# Substitutions in a minibinder against a primase C-terminal 2 domain-containing protein

The binder covered a largely helical patch of its target, a primase C-terminal 2 domain-containing protein, where a phenylalanine and a tyrosine lay among acidic, basic and other polar side chains.

Target sequence: MSVPKSFEEFNASLSQQSAPSSWPEALRAMWFDANGDWESSHDIAQDLHNTNGSWIHAYLHRKEGDKFNAGYWYRMAGKKFPVIDLEEEQQQLVEYFLTQ

Starting binder sequence (76 residues): MNFEIDLKIFDLSFLQYMKDRYKRGMAILANGSSSEEERRIAREELQLFKDFLRRRFGIETEEEVEEFIDFIAQFL

Predicted structure:
């Protein structure tokens, strides 16, 4: 299964059984999140140890309603707390990681 | 001190974040010159912090919050 080339292809990939291990790890984290597997997404993000991981980490905590913890991880990612909604941020994250 | 601290709390960067956000919020509320906008934001941020403390550590009273802040300050 090849790496999606767009957000639309990423969404189409969600019907498949898994995110292949050959995909960028940050993109795999977003795949698990979009498929409802918050825990697998969080585990991947936690292990990245870079600003990409910090941004995913922030988004996941925001999604679960832990805005205080999310605020910390947005700072670690060099970002302000978003004013956009979660769906829009998800798309920004996926599109950013597609260009890595 | 009655606090349970998970491994994430031992990250000094996160402990510093907690102390700084709390102290800044309290200072804004104590300052008679703070604007209404500043006060509103400070109250919102302090409430988010208190909610976090309640969820993660079972900390519920203002006295417990102050004890927690004093406790983590020892490591900074």
């Amino acid at each position: 299964m090849s790496v999606p080339k767009s957000f639309e292809e990423f969404n189409a990939s969600l019907s498949q059984q898994s995110a292949p291990s050959s995909w960028p790890e940050a993109l795999r984290a977003m795949w698990f999140d979009a498929n409802g597997d918050w825990e697998s997404s969080h585990d991947i993000a936690q292990d990245l140890h870079n600003t990409n991981g910090s941004w995913i980490h922030a988004y996941l905590h925001r999604k679960e309603g832990d805005k205080f913890n999310a605020g910390y991880w947005y700072r670690m990612a060099g970002k302000k707390f978003p004013v956009i909604d979660l769906e829009e941020e998800q798309q920004q994250l996926v599109e950013y990681f597609l260009t890595q | 001190m009655n606090f349970e601290i998970d491994l994430k709390i031992f990250d000094l960067s996160f402990l510093q974040y907690m102390k700084d956000r709390y102290k800044r919020g309290m200072a804004i509320l104590a300052n008679g010159s703070s604007s209404e906008e500043e006060r509103r934001i400070a109250r919102e941020e302090l409430q988010l912090f208190k909610d976090f403390l309640r969820r993660r550590f079972g900390i519920e009273t203002e006295e417990e919050v102050e004890e927690f802040i004093d406790f983590i300050a020892q490591f900074l």

All structures were computed, so every effect on binding described here is a prediction and not a measurement.

In the starting complex, binder helix 1 lay against target Phe68, Gly71, Tyr72 and Arg75, while helix 2 met target Asp66, Lys67 and Phe68. Each mutant carried one substitution and was compared with its parent, the best design up to that point.

## Helix 1 and the target's aromatic patch

Binder Arg21 rested on target Phe68, close to the like charge of target Arg75. Upon p.Arg21Val, the complex was predicted to form about as readily, and the parent was kept. Valine still touched Phe68, and binder Phe52 gained contact with target Asp66, but binder Tyr17 lost its hydrogen bonds to the target backbone. That loss may have offset any relief from charge repulsion.

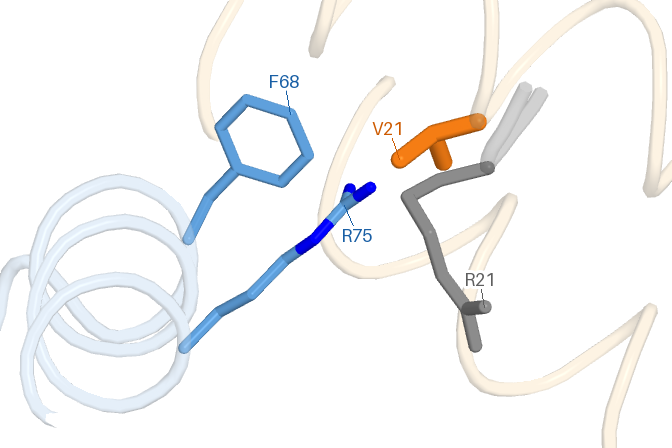
Binder p.Arg21Val with target Phe68 and Arg75, showing the old side chain in gray, the new one in orange and target residues in blue. Each close-up shows one of several predicted models, with close polar atoms joined by dashes; the description keeps to bonds found in a majority of the models.

Next, p.Arg21Glu was examined, replacing the same arginine beside target Phe68 and Arg75. Predicted binding was greatly enhanced, and this mutant became the parent. Glutamate kept the contact with Phe68 and formed a salt bridge with Arg75. The likely explanation was that a repulsion had become an attraction without sacrificing packing.

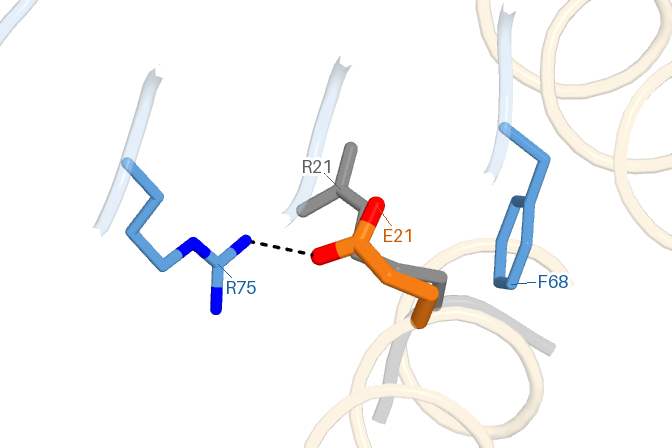
Binder p.Arg21Glu with target Phe68 and Arg75.

Mutant p.Tyr17Leu replaced a tyrosine that lay against target Phe68, Gly71, Tyr72 and Arg75 and hydrogen-bonded to the backbone of Phe68 and Tyr72; modelled binding was greatly diminished. The binder could no longer be placed reliably on the target. Leucine has neither a broad ring nor a hydroxyl group, and probably could not reproduce this combination of packing and polar contacts.

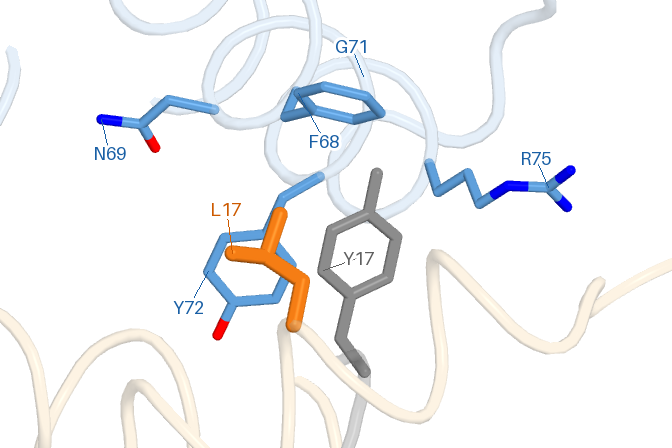
Binder p.Tyr17Leu with target Phe68, Asn69, Gly71, Tyr72 and Arg75.

In the parent, binder Phe14 touched target Phe68, Asn69 and Tyr72. Upon p.Phe14Asn, the complex was predicted to form far less readily. No dependable arrangement of the two chains emerged. A short, polar amide was presumably a poor cover for this largely aromatic surface.

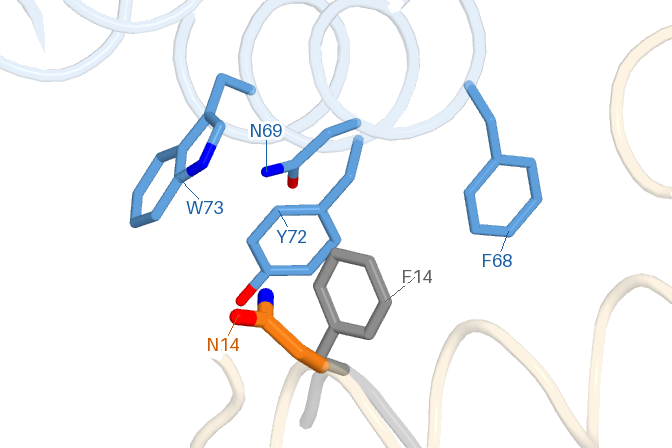
Binder p.Phe14Asn with target Phe68, Asn69, Tyr72 and Trp73.

## Both helices around target Phe68

On helix 2, p.Phe52Leu was examined at a residue whose ring met target Phe68. Computed binding was sharply reduced, and the position of the binder became uncertain. Because leucine is also hydrophobic, the result suggested that the size or flat shape of the ring mattered as well.

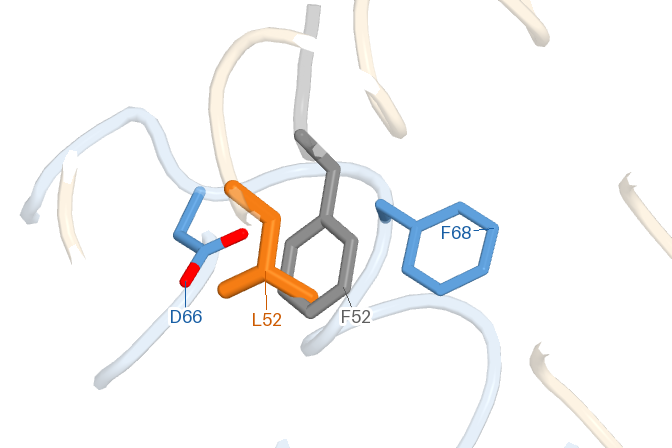
Binder p.Phe52Leu with target Asp66 and Phe68.

Mutant p.Phe14Ile exchanged the helix 1 ring that contacted target Phe68, Asn69 and Tyr72 for an aliphatic side chain; predicted binding fell steeply. The model gave no trustworthy complex. Hydrophobicity alone appeared insufficient, perhaps because isoleucine branches next to the backbone and has less reach than phenylalanine.

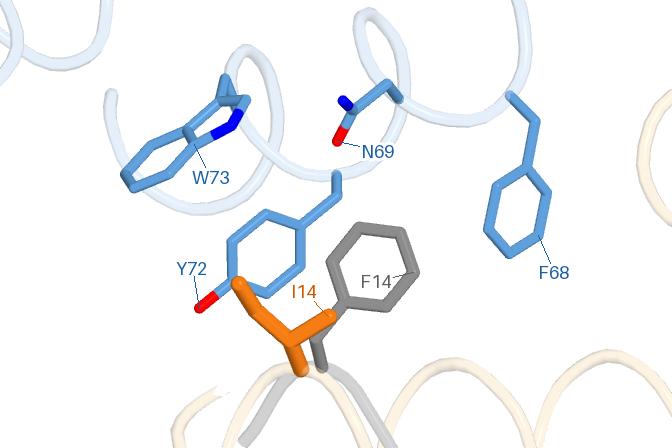
Binder p.Phe14Ile with target Phe68, Asn69, Tyr72 and Trp73.

Binder Arg55 formed a salt bridge with target Asp66. Upon p.Arg55Asn, the complex was expected to form less readily. Asparagine made no persistent contact with the target, probably because it lacked both the length and the positive charge needed to pair with the aspartate.

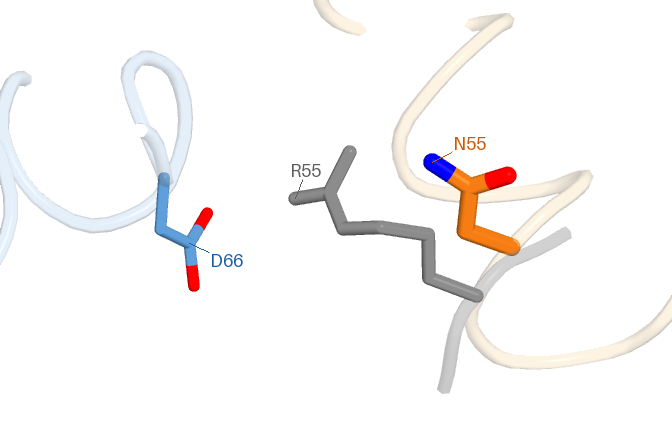
Binder p.Arg55Asn with target Asp66.

The substitution p.Glu21Asn was examined at the glutamate that touched target Phe68 and paired with target Arg75. Modelled binding was much weakened. Asparagine retained the Phe68 contact but formed no salt bridge. Together with the valine mutant, this implied that the benefit of glutamate came mainly from supplying a negative charge, beyond simply removing a positive one.

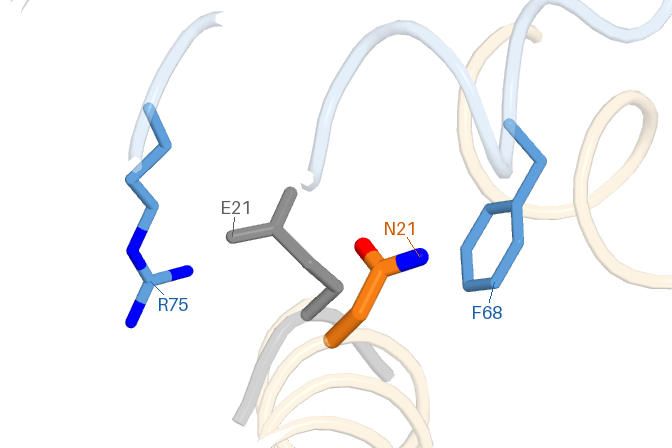
Binder p.Glu21Asn with target Phe68 and Arg75.

Mutant p.Leu48Asp altered a helix 2 leucine that leaned on target Lys67; predicted binding was enhanced, and the substitution was carried forward. Aspartate stayed against Lys67, and binder Phe52 gained contact with target Asn69. An acidic group may have suited the neighborhood of the lysine better than leucine did, although no salt bridge was seen.

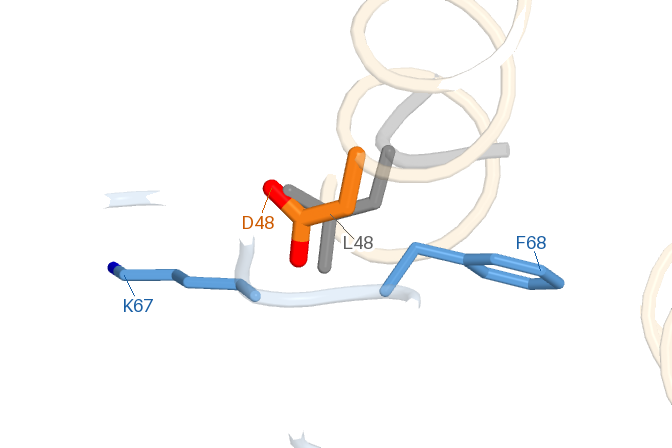
Binder p.Leu48Asp with target Lys67 and Phe68.

Binder Phe49 was among the side chains surrounding target Phe68. Upon p.Phe49Ile, the modelled complex formed far less readily. Isoleucine still touched Phe68, as binder Asp48 now did, but binder Glu21 lost its contact with that ring and binder Tyr17 lost its hydrogen bonds to the target backbone. The larger residue may therefore have helped to seat the target correctly against helix 1.

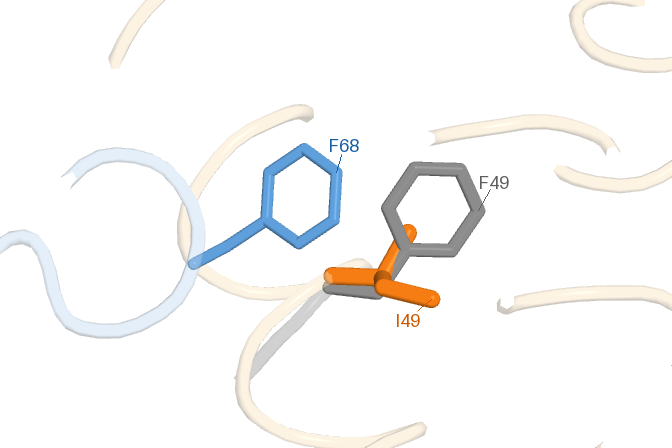
Binder p.Phe49Ile with target Phe68.

The reversion p.Glu21Arg was then examined, replacing the glutamate that contacted target Phe68 and bridged to target Arg75. Computed binding was greatly diminished. Arginine lay on Phe68 and again brought a positive charge close to Arg75, supporting the inference that charge complementarity mattered at this position.

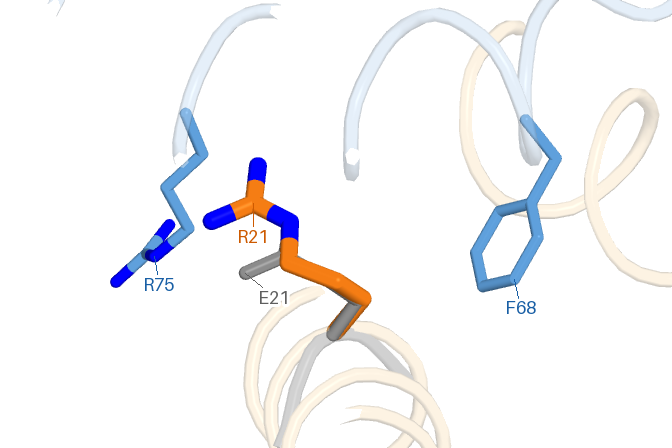
Binder p.Glu21Arg with target Phe68 and Arg75.

## The polar edge and the neighboring aromatic contacts

Mutant p.Arg56Tyr replaced a helix 2 arginine that, in the current parent, formed a salt bridge with target Asp66; predicted binding improved, and the mutant became the parent. Tyrosine lay against Asp66 and hydrogen-bonded to both it and target Asn69. Binder Arg55 gained a salt bridge with target Glu64, while binder Phe14 lost contact with target Phe68. The wider polar network apparently outweighed the interactions given up.

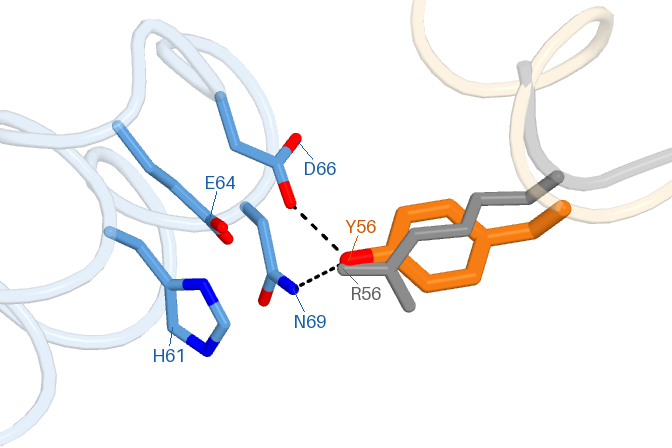
Binder p.Arg56Tyr with target His61, Glu64, Asp66 and Asn69.

Binder Phe14 now rested on target Asn69 and Tyr72. Upon p.Phe14Met, the complex was predicted to form about as readily, and phenylalanine was retained. Methionine touched target Phe68 and Tyr72, although binder Tyr17 lost its hydrogen bond to the Phe68 backbone. A long, flexible, nonpolar chain seemed able to stand in for the ring where asparagine and isoleucine could not.

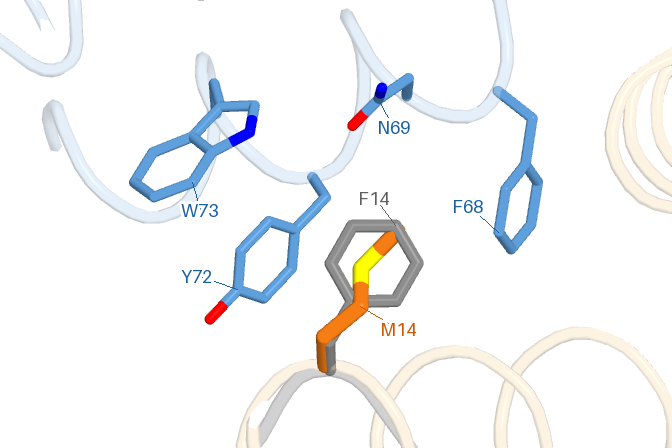
Binder p.Phe14Met with target Phe68, Asn69, Tyr72 and Trp73.

The same exchange was examined on helix 2 as p.Phe52Met, at a ring that contacted target Phe68 and Asn69. Modelled binding was greatly reduced. Methionine kept only the Phe68 contact. Binder Phe14 regained contact with Phe68, but binder Tyr17 lost its backbone hydrogen bonds and its contact with target Gly71. As with leucine, the result pointed to a need for the ring, possibly to steady the wider interface.

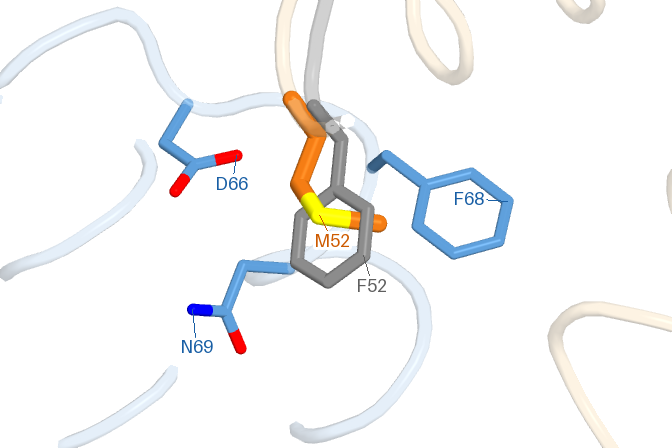
Binder p.Phe52Met with target Asp66, Phe68 and Asn69.

Mutant p.Asp48Trp put a bulky aromatic residue in place of the aspartate beside target Lys67; predicted binding was essentially preserved, and the parent was unchanged. Tryptophan reached target Lys67, Phe68 and Phe81, and binder Phe14 again touched Phe68. The added packing may have compensated for the lost charge, but it brought no net advantage.

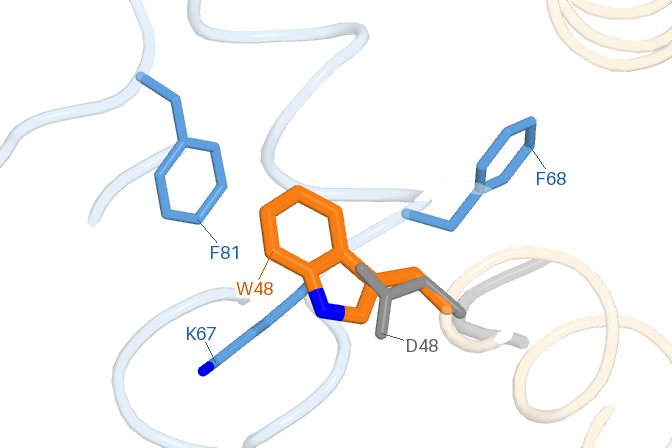
Binder p.Asp48Trp with target Lys67, Phe68 and Phe81.

Upon p.Asp48Glu, which lengthened the acidic side chain lying against target Lys67, the computed complex formed about as readily. Aspartate was kept. Glutamate maintained the Lys67 contact, while binder Arg55 lost its salt bridge with target Glu64. Neither the exact length of the acid nor that particular bridge appeared decisive.

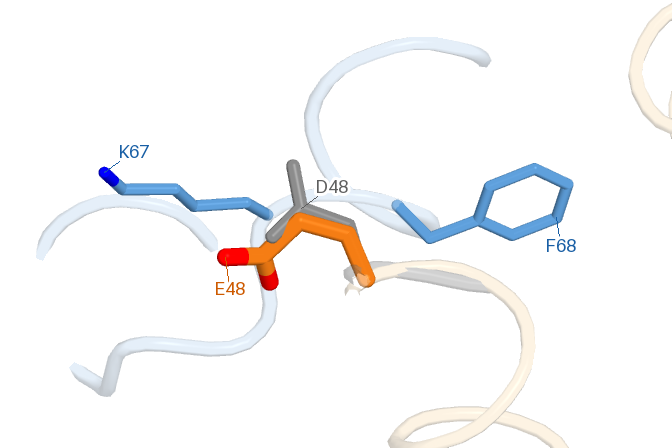
Binder p.Asp48Glu with target Lys67 and Phe68.

## Helix 1 and the preceding loop

On helix 1, p.Met18Leu was examined at a methionine in contact with target Phe68. Predicted binding was greatly diminished. Leucine also touched Phe68 and no other interaction changed, so the contacts did not explain the loss.

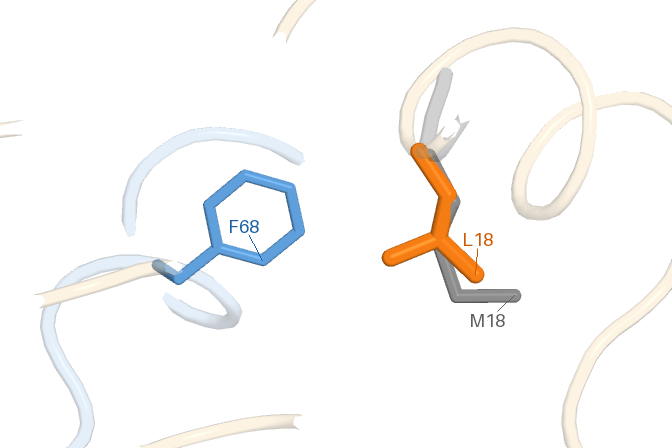
Binder p.Met18Leu with target Phe68.

Mutant p.Phe14Val shortened the side chain that covered target Asn69 and Tyr72; modelled binding dropped sharply. No reliable binding geometry was obtained. Valine shares isoleucine's branching next to the backbone, and the contrast with methionine suggested that this position needed a nonpolar side chain with longer reach.

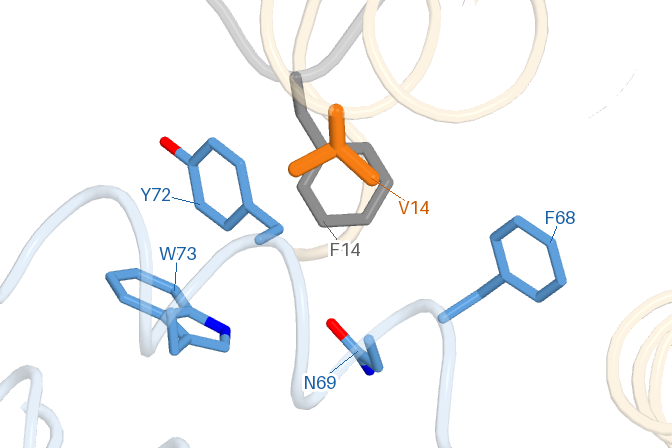
Binder p.Phe14Val with target Phe68, Asn69, Tyr72 and Trp73.

Binder Ile9 lay in a loop and had no lasting contact with the target. Upon p.Ile9Arg, the complex was expected to form about as readily, and the parent was retained. Arginine likewise found no stable partner on the target, consistent with a position outside the interface.

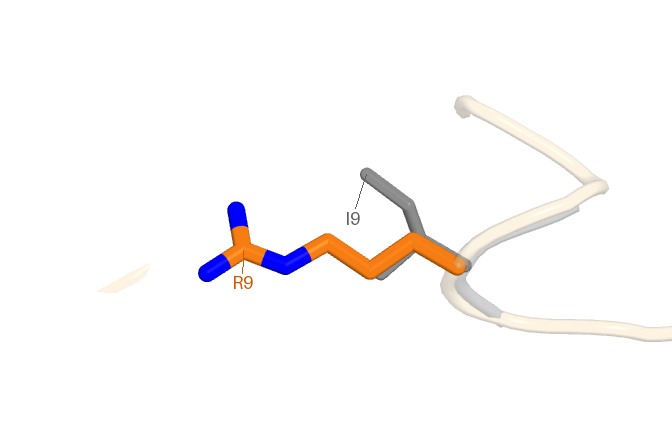
Binder p.Ile9Arg, with no target residue near enough to be drawn.

## The interface as a whole

The best design carried p.Arg21Glu/p.Leu48Asp/p.Arg56Tyr. It was predicted to bind far better than the starting design, and its interface was modelled with confidence.

Final binder sequence: MNFEIDLKIFDLSFLQYMKDEYKRGMAILANGSSSEEERRIAREELQDFKDFLRRYFGIETEEEVEEFIDFIAQFL

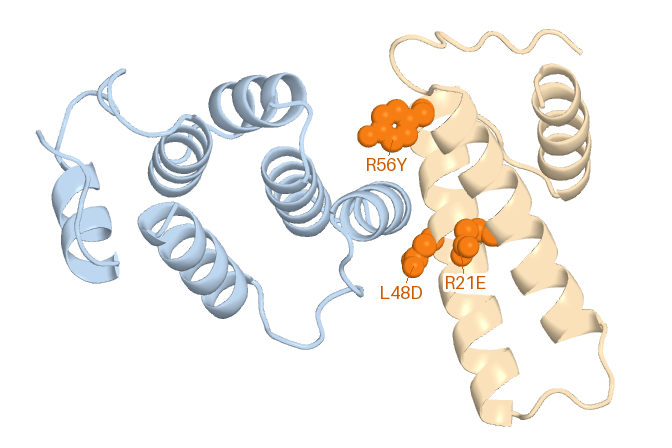
The final complex, with the target in pale blue, the binder in pale orange and the side chains changed by p.Arg21Glu/p.Leu48Asp/p.Arg56Tyr as orange spheres.

The predictions favored a binder that enclosed target Phe68 and covered target Tyr72 with large side chains of particular shapes. Binder Tyr17 supplied both packing and hydrogen bonds to the target backbone, while binder Met18, Phe49 and Phe52 surrounded Phe68 and tolerated none of the aliphatic replacements tried. Binder position 14 needed a long nonpolar residue, either phenylalanine or methionine. Binder Ser13 hydrogen-bonded to Tyr72 but was not varied.

Around this core, the predictions favored complementary polar groups. Glutamate was preferred at binder position 21, near target Arg75, although the salt bridge seen in earlier parents was not evident in the final model. Binder Arg55 paired with target Glu64 and Asp66, and binder Tyr56 hydrogen-bonded to target Asp66 and Asn69. Binder position 48, beside target Lys67, was more permissive: aspartate outperformed leucine, and glutamate or tryptophan served about as well as aspartate.

The binder changes to avoid, according to the models, were a positive or neutral residue in place of Glu21, a short neutral residue in place of Arg55, a short or β-branched residue at position 14, and seemingly conservative aliphatic substitutions at positions 17, 18, 49 and 52.